# Substitution by substitution: a nanobody against a Paracoccus monooxygenase

The target, an antibiotic biosynthesis monooxygenase from Paracoccus (possibly one domain of it): MLPSFMLQGIPVSRDTGMPITVFRSRVHEETRQAYVETGKKMAEIGSRMPGFVLIKTFRADDGEQVTIVEFTSDEHQQAWANHPEHLEARKHGRETWFDEYDISVCEVIRRDKKP

The starting nanobody: QVQLQESGGGLVQPGGSLRLSCAASGRDIDYPFMGWFRQAPGKGREFVASIKKSDGSTDYTDSVKGRFTISRDNAKNTMYLQMNNLKPEDTATYYCARIEVRDGPDGYLYRPHWGQGTQVTVSS

A model of the two together, with the target as the first chain:
């Protein structure tokens, strides 16, 4: 099996196969502050978990929220997804915060990074 | 970019003590959280202890509570882990970390920066 950095013409990271979670949502404006604050608490917890790479969230001009979560392996991502406090936050969010959401857990096929 | 260097590891008998140090240099970002993690052979890196820059509050994984103490010296930009009553289960490579946190009107970011690691071996 060839390492992914051997691909012709495009440098690739040894992080190929790494899970990345993309969480897209629209949040009721009245609950947005609570959603953001809970997300920060979850990010603090996640930052202590094995395999944590980063959590980043941002808001598009049209109001869409996007959160990117990176862990080094599927096992570590699953431990994060199933953390008891995270499960409680997800249940609460489904009941109160979101007008809509779409979550994808993706596998990195190719990666090119500027350090 | 922050550069982190751990020191103070070694071989110690059960019940003994070690003090780890983590010196930081070359920094240009704010780190509200600092911490220690460890990794035993064949296992994932796990959280050990953390300290907040803002108020000095600390957190510890259950297996080290009462035995380990995290602290810092802001003048030296150095973080410490005092490890007492060491057990064979504490054997691991210990890594210090600085957690980059950015929080603005458009969102937030949490990202760790790691040191090189220092070995702690507790054997009878």
């Amino acid at each position: 099996m060839l390492p992914s950095f051997m691909l012709q013409g495009i440098p690739v990271s040894r992080d190929t196969g790494m899970p990345i979670t993309v969480f897209r949502s629209r949040v009721h404006e009245e609950t947005r502050q609570a959603y953001v604050e809970t997300g920060k608490k979850m990010a603090e917890i996640g930052s202590r978990m094995p395999g944590f790479v980063l959590i980043k969230t941002f808001r598009a001009d049209d109001g869409e929220q996007v959160t990117i979560v990176e862990f080094t392996s599927d096992e570590h991502q699953q431990a994060w997804a199933n953390h008891p406090e995270h499960l409680e936050a997800r249940k609460h969010g489904r009941e109160t915060w979101f007008d809509e959401y779409d979550i994808s857990v993706c596998e990195v096929i190719r990666r090119d990074k500027k350090p | 970019q922050v550069q982190l260097q751990e020191s103070g590891g070694g071989l110690v008998q059960p019940g003994g003590s070690l003090r780890l140090s983590c010196a930081a240099s070359g920094r240009d970002i704010d780190y509200p959280f600092m911490g220690w993690f460890r990794q035993a052979p064949g296992k994932g890196r796990e959280f050990v202890a953390s300290i907040k820059k803002s108020d000095g509050s600390t957190d510890y994984t259950d297996s080290v509570k009462g035995r380990f103490t995290i602290s810092r010296d802001n003048a030296k930009n150095t973080m410490y882990l005092q490890m007492n009553n060491l057990k064979p289960e504490d054997t691991a490579t210990y890594y210090c970390a600085r957690i980059e946190v950015r929080d603005g009107p458009d969102g937030y970011l949490y990202r760790p920066h790691w040191g090189q690691g220092t070995q702690v071996t507790v054997s009878s």

The site on the target combines a helical face, including K40, E44, S47 and R48, with nearby F52 and a strand running from V53 to R59. The binder's CDR3 lies along that strand, while CDR1, CDR2 and framework residues meet the helix. Numbering is sequential along each chain and follows no antibody scheme.

All structures and binding effects here come from prediction, and none from laboratory measurement. Each step makes substitutions in the working design, the best binder so far.

## 1. D106E and Y108R

With D106E and Y108R, the predicted effect is strongly negative. In the starting design, CDR3 residues D106 and Y108 form backbone hydrogen bonds with target R59 and T57, and the tyrosine rests against target G39, K40 and T57. The variant cannot be placed reliably, perhaps because arginine trades a flat ring for a positive charge beside target K40. The starting design stays.

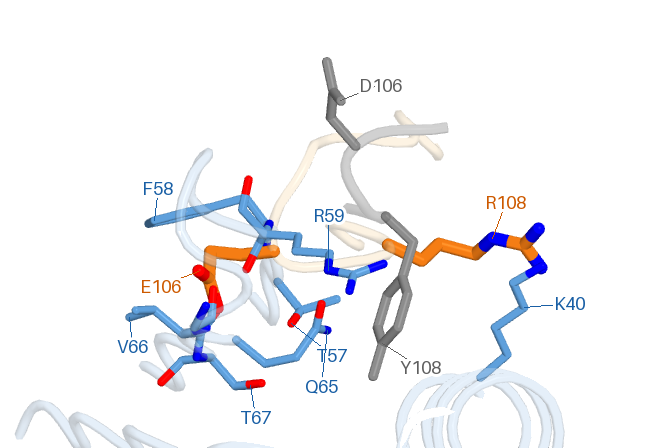
Y108R and D106E laid onto the earlier pose near target K40, T57 and R59, with old side chains gray, new ones orange and target residues blue. The close-ups each come from a single predicted structure, whose polar contacts are dashed; some don't hold up in repeat predictions, and the text doesn't count them.

## 2. F33S and Y110Q

The variant carrying F33S and Y110Q ranks lower and is dropped. F33 in CDR1 leans on target E44, while Y110 in CDR3 covers target A43, E44 and F52. Both rings give way to smaller polar groups, and the binding position becomes uncertain. Lost packing is a plausible cause.

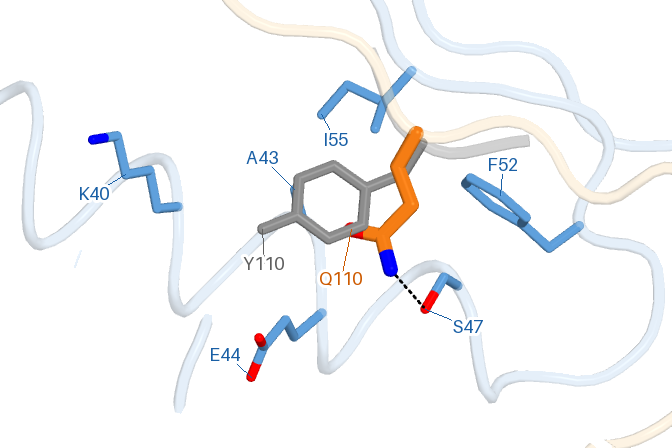
Y110Q beside target A43, E44 and F52.

## 3. G107A and Y110R

Predicted binding is much weaker with G107A and Y110R. G107 only grazes target T57 and F58, but sits between the binder residues that pair with the strand. Alanine may restrict that backbone, and arginine may suit the tyrosine's partly nonpolar niche poorly. No dependable complex emerges to test either idea, and neither is kept.

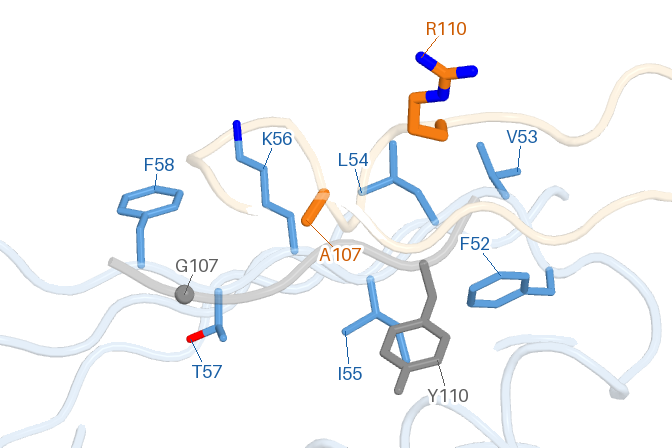
Y110R and G107A laid onto the earlier pose, with the target's F52 to F58 stretch.

## 4. P32L and P105G

Together, P32L and P105G are predicted to be strongly beneficial. Neither proline holds a lasting target contact. Now L32 in CDR1 rests against target E44, and G105 in CDR3 brushes target V36.

Binder F33 moves from target E44 to R48, binder I99 reaches target S47, and the backbone of binder D106 hydrogen-bonds to target Q65. Binder D103 and Y110 lose packing against target K40 and E44, respectively. Removing rigid prolines may let both loops settle, though the credit cannot be divided. This becomes the working design.

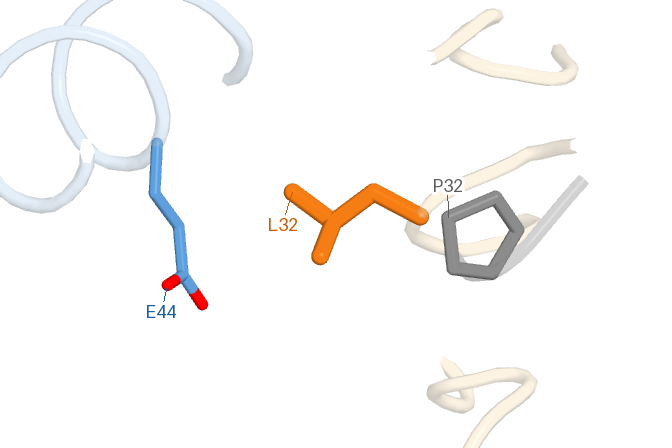
P32L next to target E44.

## 5. F33D and G107V

The combination of F33D and G107V ranks far lower. F33 lies against target S47 and R48, and aspartate removes that broad surface while putting negative charge near target E44. Valine adds branching where G107 skims the target strand. The variant has no trustworthy placement, so these explanations are tentative, and it is discarded.

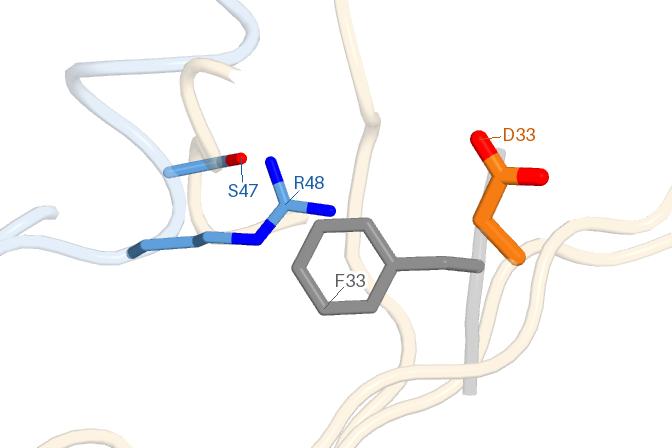
F33D laid onto the earlier pose beside target S47 and R48.

## 6. D59Q and P112F

D59Q and P112F have a strongly negative predicted effect. In CDR2, a faint contact from D59 to target R48 disappears. In CDR3, F112 retains the proline's contacts with target F52 and V53 and adds a backbone hydrogen bond to the latter.

However, the binder shifts, and its framework residues F37 and F47, along with S50, let go of target R48. That loss seems to outweigh the gains elsewhere. The working design stands.

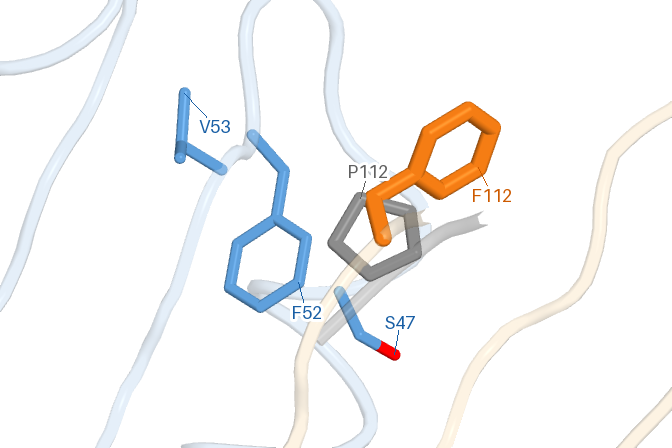
P112F with target S47, F52 and V53.

## 7. D103Y and Y110F

The pair D103Y and Y110F is predicted to be neutral. CDR3 position 103 exchanges a salt bridge with target K40 for packing against it. F110 preserves the tyrosine's contacts with target A43 and F52 and its backbone bond to target I55, and also reaches target E44. The hydroxyl looks dispensable, although opposing effects could cancel. Neither substitution is adopted here.

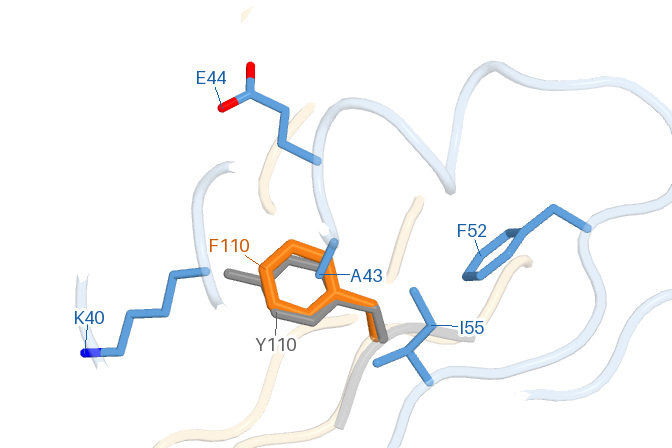
Y110F among target A43, E44, F52 and I55.

## 8. F33M and G105D

Predicted binding is weaker with F33M and G105D, so both are set aside. M33 still meets target R48 but misses target S47, suggesting that a flexible chain covers this spot less well than a ring. D105 loses the glycine's light touch on target V36, and binder D106 loses its backbone bond to target Q65.

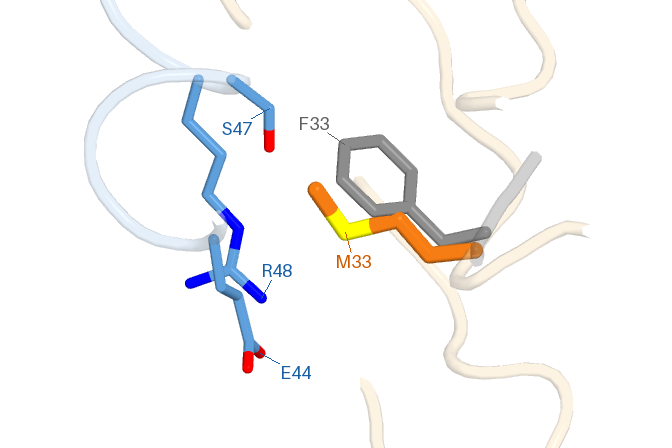
F33M near target E44, S47 and R48.

## 9. F33Y and Y110F

With F33Y and Y110F, the design ranks higher. Where F33 leaned on target S47 and R48, Y33 hydrogen-bonds to the serine's side chain and backbone. F110 moves off target F52 to lie against target K40, A43 and E44, keeping its backbone bond to target I55. Binder D103 regains packing with target K40, while binder I99 leaves target S47.

Since Y110F was part of a neutral pair in step 7, the new hydroxyl at 33 is an appealing explanation, but it is not tested alone. Both substitutions enter the working design.

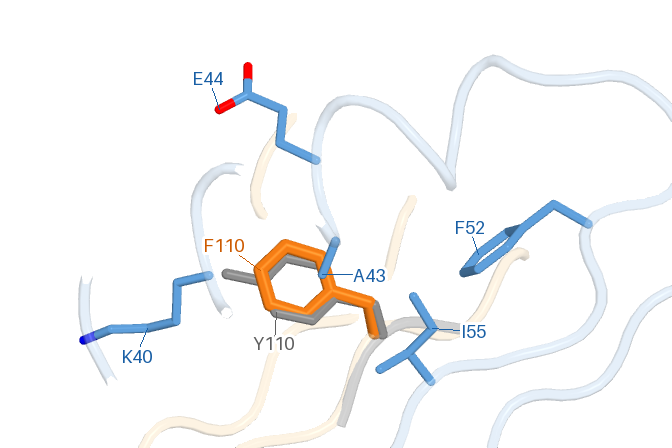
Y110F with target K40, A43, E44 and I55.

## 10. D106V and F110H

D106V with F110H is predicted to be strongly deleterious. In the working design, D106 lies against target R59 and forms a salt bridge with it, whereas uncharged valine makes only glancing contact. H110 keeps target A43 and the bond to target I55 but loses target K40 and E44. A smaller, more polar ring apparently covers less of the helix. Neither is retained.

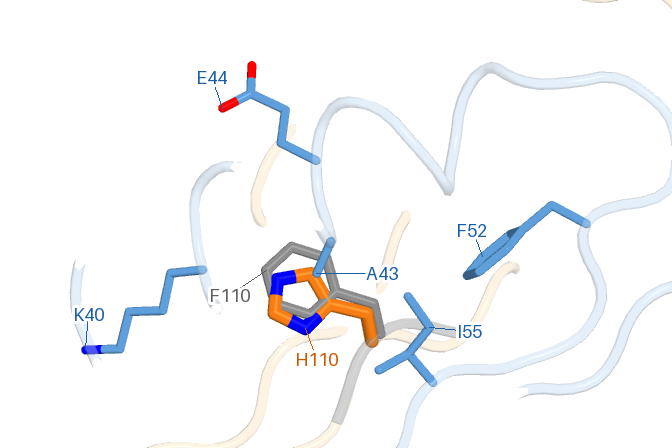
F110H beside target K40, A43 and E44.

## 11. Y33E and G107V

The predicted effect of Y33E and G107V is strongly negative. E33 gives up the tyrosine's hydrogen bonds to target S47 for a salt bridge with target R48, but sits near the like charge of target E44. V107 presses against target T57, F58 and R59, making more contact than glycine did. Yet the binder shifts, and its D106 loses packing with target R59 and the bond to target Q65. The added bulk may displace the loop, and the variant is dropped.

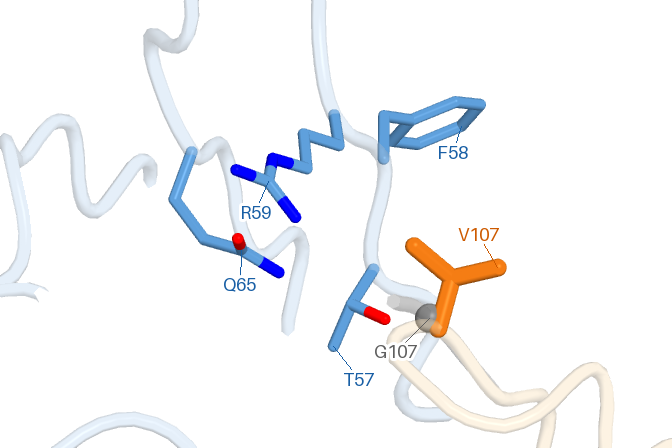
G107V against target T57, F58 and R59.

## 12. Y108H and P112G

This variant, with Y108H and P112G, ranks lower and is not kept. Y108 spans target V36, G39, K40 and T57 and hydrogen-bonds to the backbone of target G39. Histidine engages only target T57, seemingly too short to reach the helix. G112 gains a backbone bond to target V53 but loses the proline's packing there and against target F52. The salt bridge from binder D106 to target R59 also breaks.

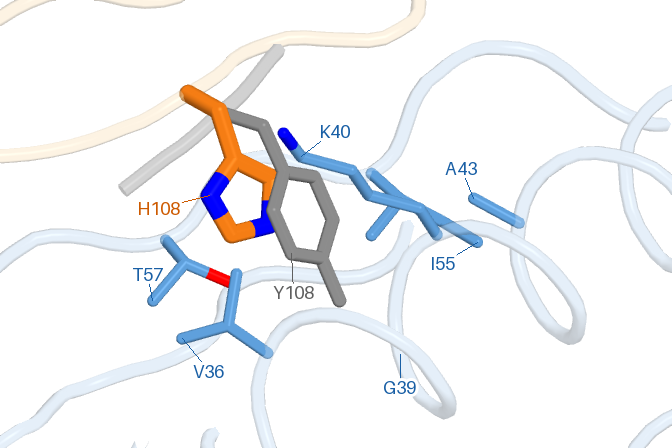
Y108H with target V36, G39, K40 and T57.

## 13. D106N and R111Q

Predicted binding is much weaker after D106N and R111Q. Asparagine resembles aspartate in shape but lacks its charge, and a backbone bond to target R59 replaces the salt bridge. Q111 in CDR3 only skims target V53 and L54, where arginine rested against the leucine. Binder Y108 also detaches from target G39, suggesting a looser loop overall. The working design is unchanged.

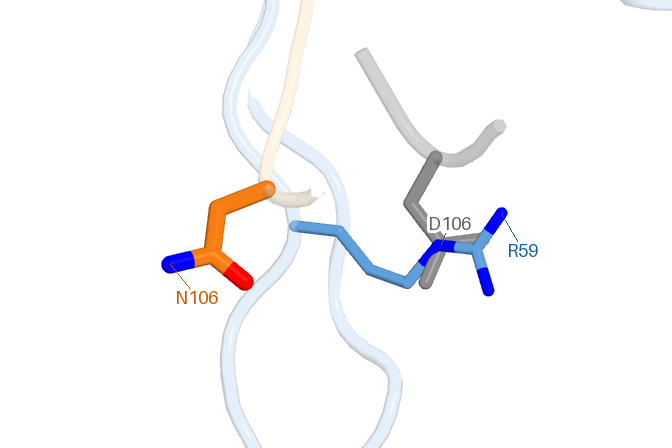
D106N near target R59, with the old binder laid onto the new pose.

## 14. D106W and F110D

Introducing D106W and F110D is predicted to be strongly deleterious. Tryptophan removes the charge facing target R59, while aspartate replaces the ring over target K40, A43 and E44 with an acid that could repel the glutamate. The complex is too uncertain for new contacts to be read, and both are discarded.

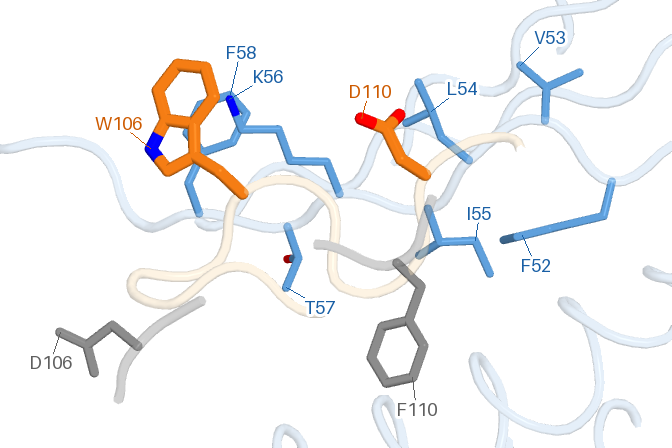
D106W and F110D laid onto the earlier pose, with target residues F52 to F58.

## 15. E100D and G105D

E100D and G105D have a negative predicted effect and are left behind. CDR3 position 100 has no persistent target contact with either acid, and D105 again loses the touch on target V36. Binder D106, F110 and R111 lose contacts with target Q65, E44 and L54, respectively. The Q65 bond also vanished with G105D in step 8, hinting that glycine helps shape the loop.

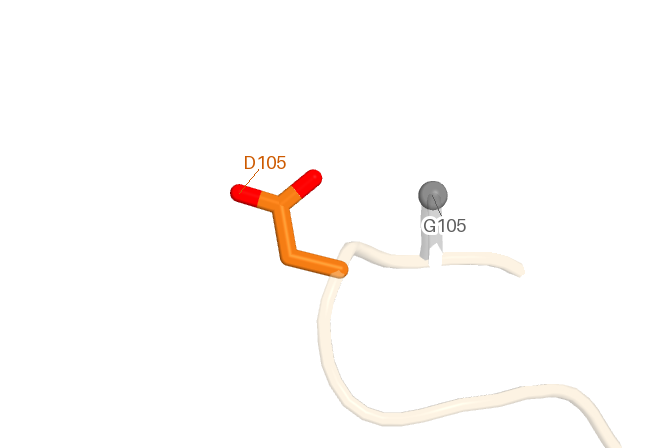
G105D, with no target residue close enough to be drawn.

## 16. L32H and P112M

With L32H and P112M, the design ranks far lower and is dropped. H32 keeps the leucine's contact with target E44 and adds a hydrogen bond. M112 still meets target F52, but swaps packing against target V53 for a backbone bond. Binder F37 loses target R48, as in step 6. These modest changes do not readily explain so large a fall.

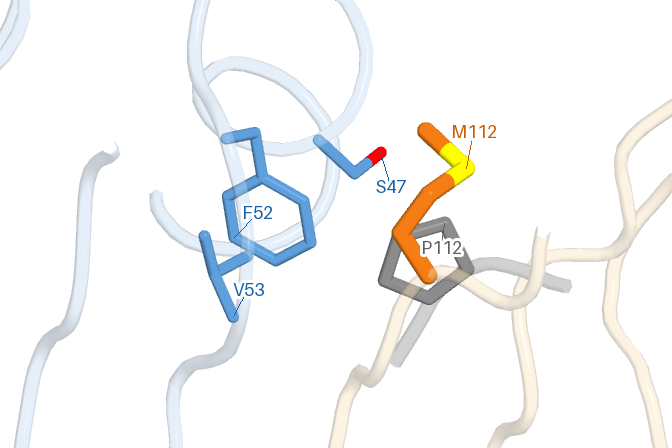
P112M near target S47, F52 and V53.

## 17. L32V and Y108D

For L32V and Y108D, predicted binding is much weaker. V32 touches target E44 as leucine did. D108 keeps the backbone bond to target T57 but abandons the helix and forms a salt bridge with target R59, while binder D106 loses its own. The acids may compete for that arginine, with no ring left to link helix and strand. Neither substitution is kept.

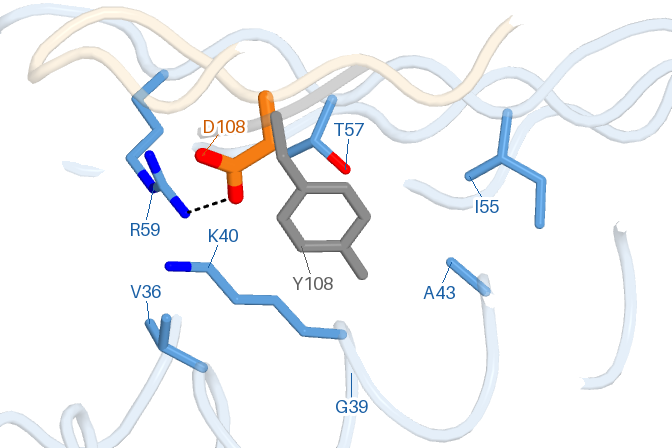
Y108D with target V36, G39, K40, T57 and R59.

## The resulting design

The best design is the one from step 9, carrying P32L, F33Y, P105G and Y110F. It ranks far higher than the start, and its interface is predicted with confidence.

Its sequence: QVQLQESGGGLVQPGGSLRLSCAASGRDIDYLYMGWFRQAPGKGREFVASIKKSDGSTDYTDSVKGRFTISRDNAKNTMYLQMNNLKPEDTATYYCARIEVRDGGDGYLFRPHWGQGTQVTVSS

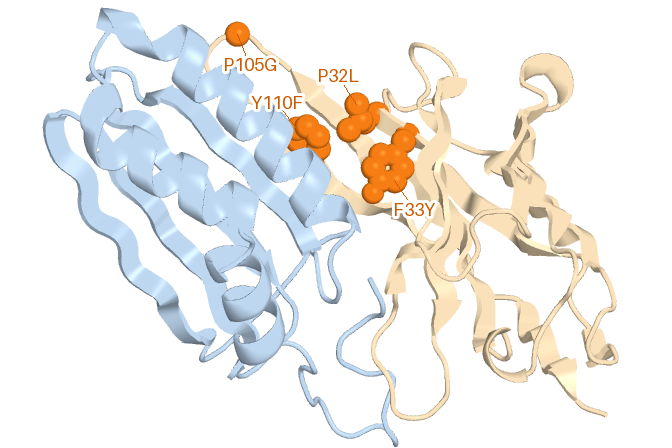
The whole complex, with the target pale blue, the binder pale orange and side chains that differ from the start as orange spheres.

## What this target wants

Substitutions came in pairs, so preferences at single positions are inferences. The predictions favor a CDR3 whose backbone pairs with target I55 and T57 while its rings cover the helix: tyrosine at binder position 108, and phenylalanine or tyrosine at 110. They also favor aspartate at 106 facing target R59, glycine at 105 and 107, and proline at 112 against target F52 and V53. Binder L109 and R111 rest along the strand at target K56 and L54. Binder D103 pairs with target K40, though tyrosine appears tolerated there.

In CDR1, the favored residues are leucine at 32 against target E44 and tyrosine at 33 bonded to target S47. Binder F37, F47 and D59 gather around target R48, and binder K52 forms a salt bridge with target E44.

The predictions argue against replacing the rings at 33, 108 or 110 with smaller or charged side chains, removing the aspartate at 106, adding bulk at 105 or 107, or giving up the proline at 112. A new hydrogen bond or salt bridge is not expected to help much if existing contacts are lost to make it.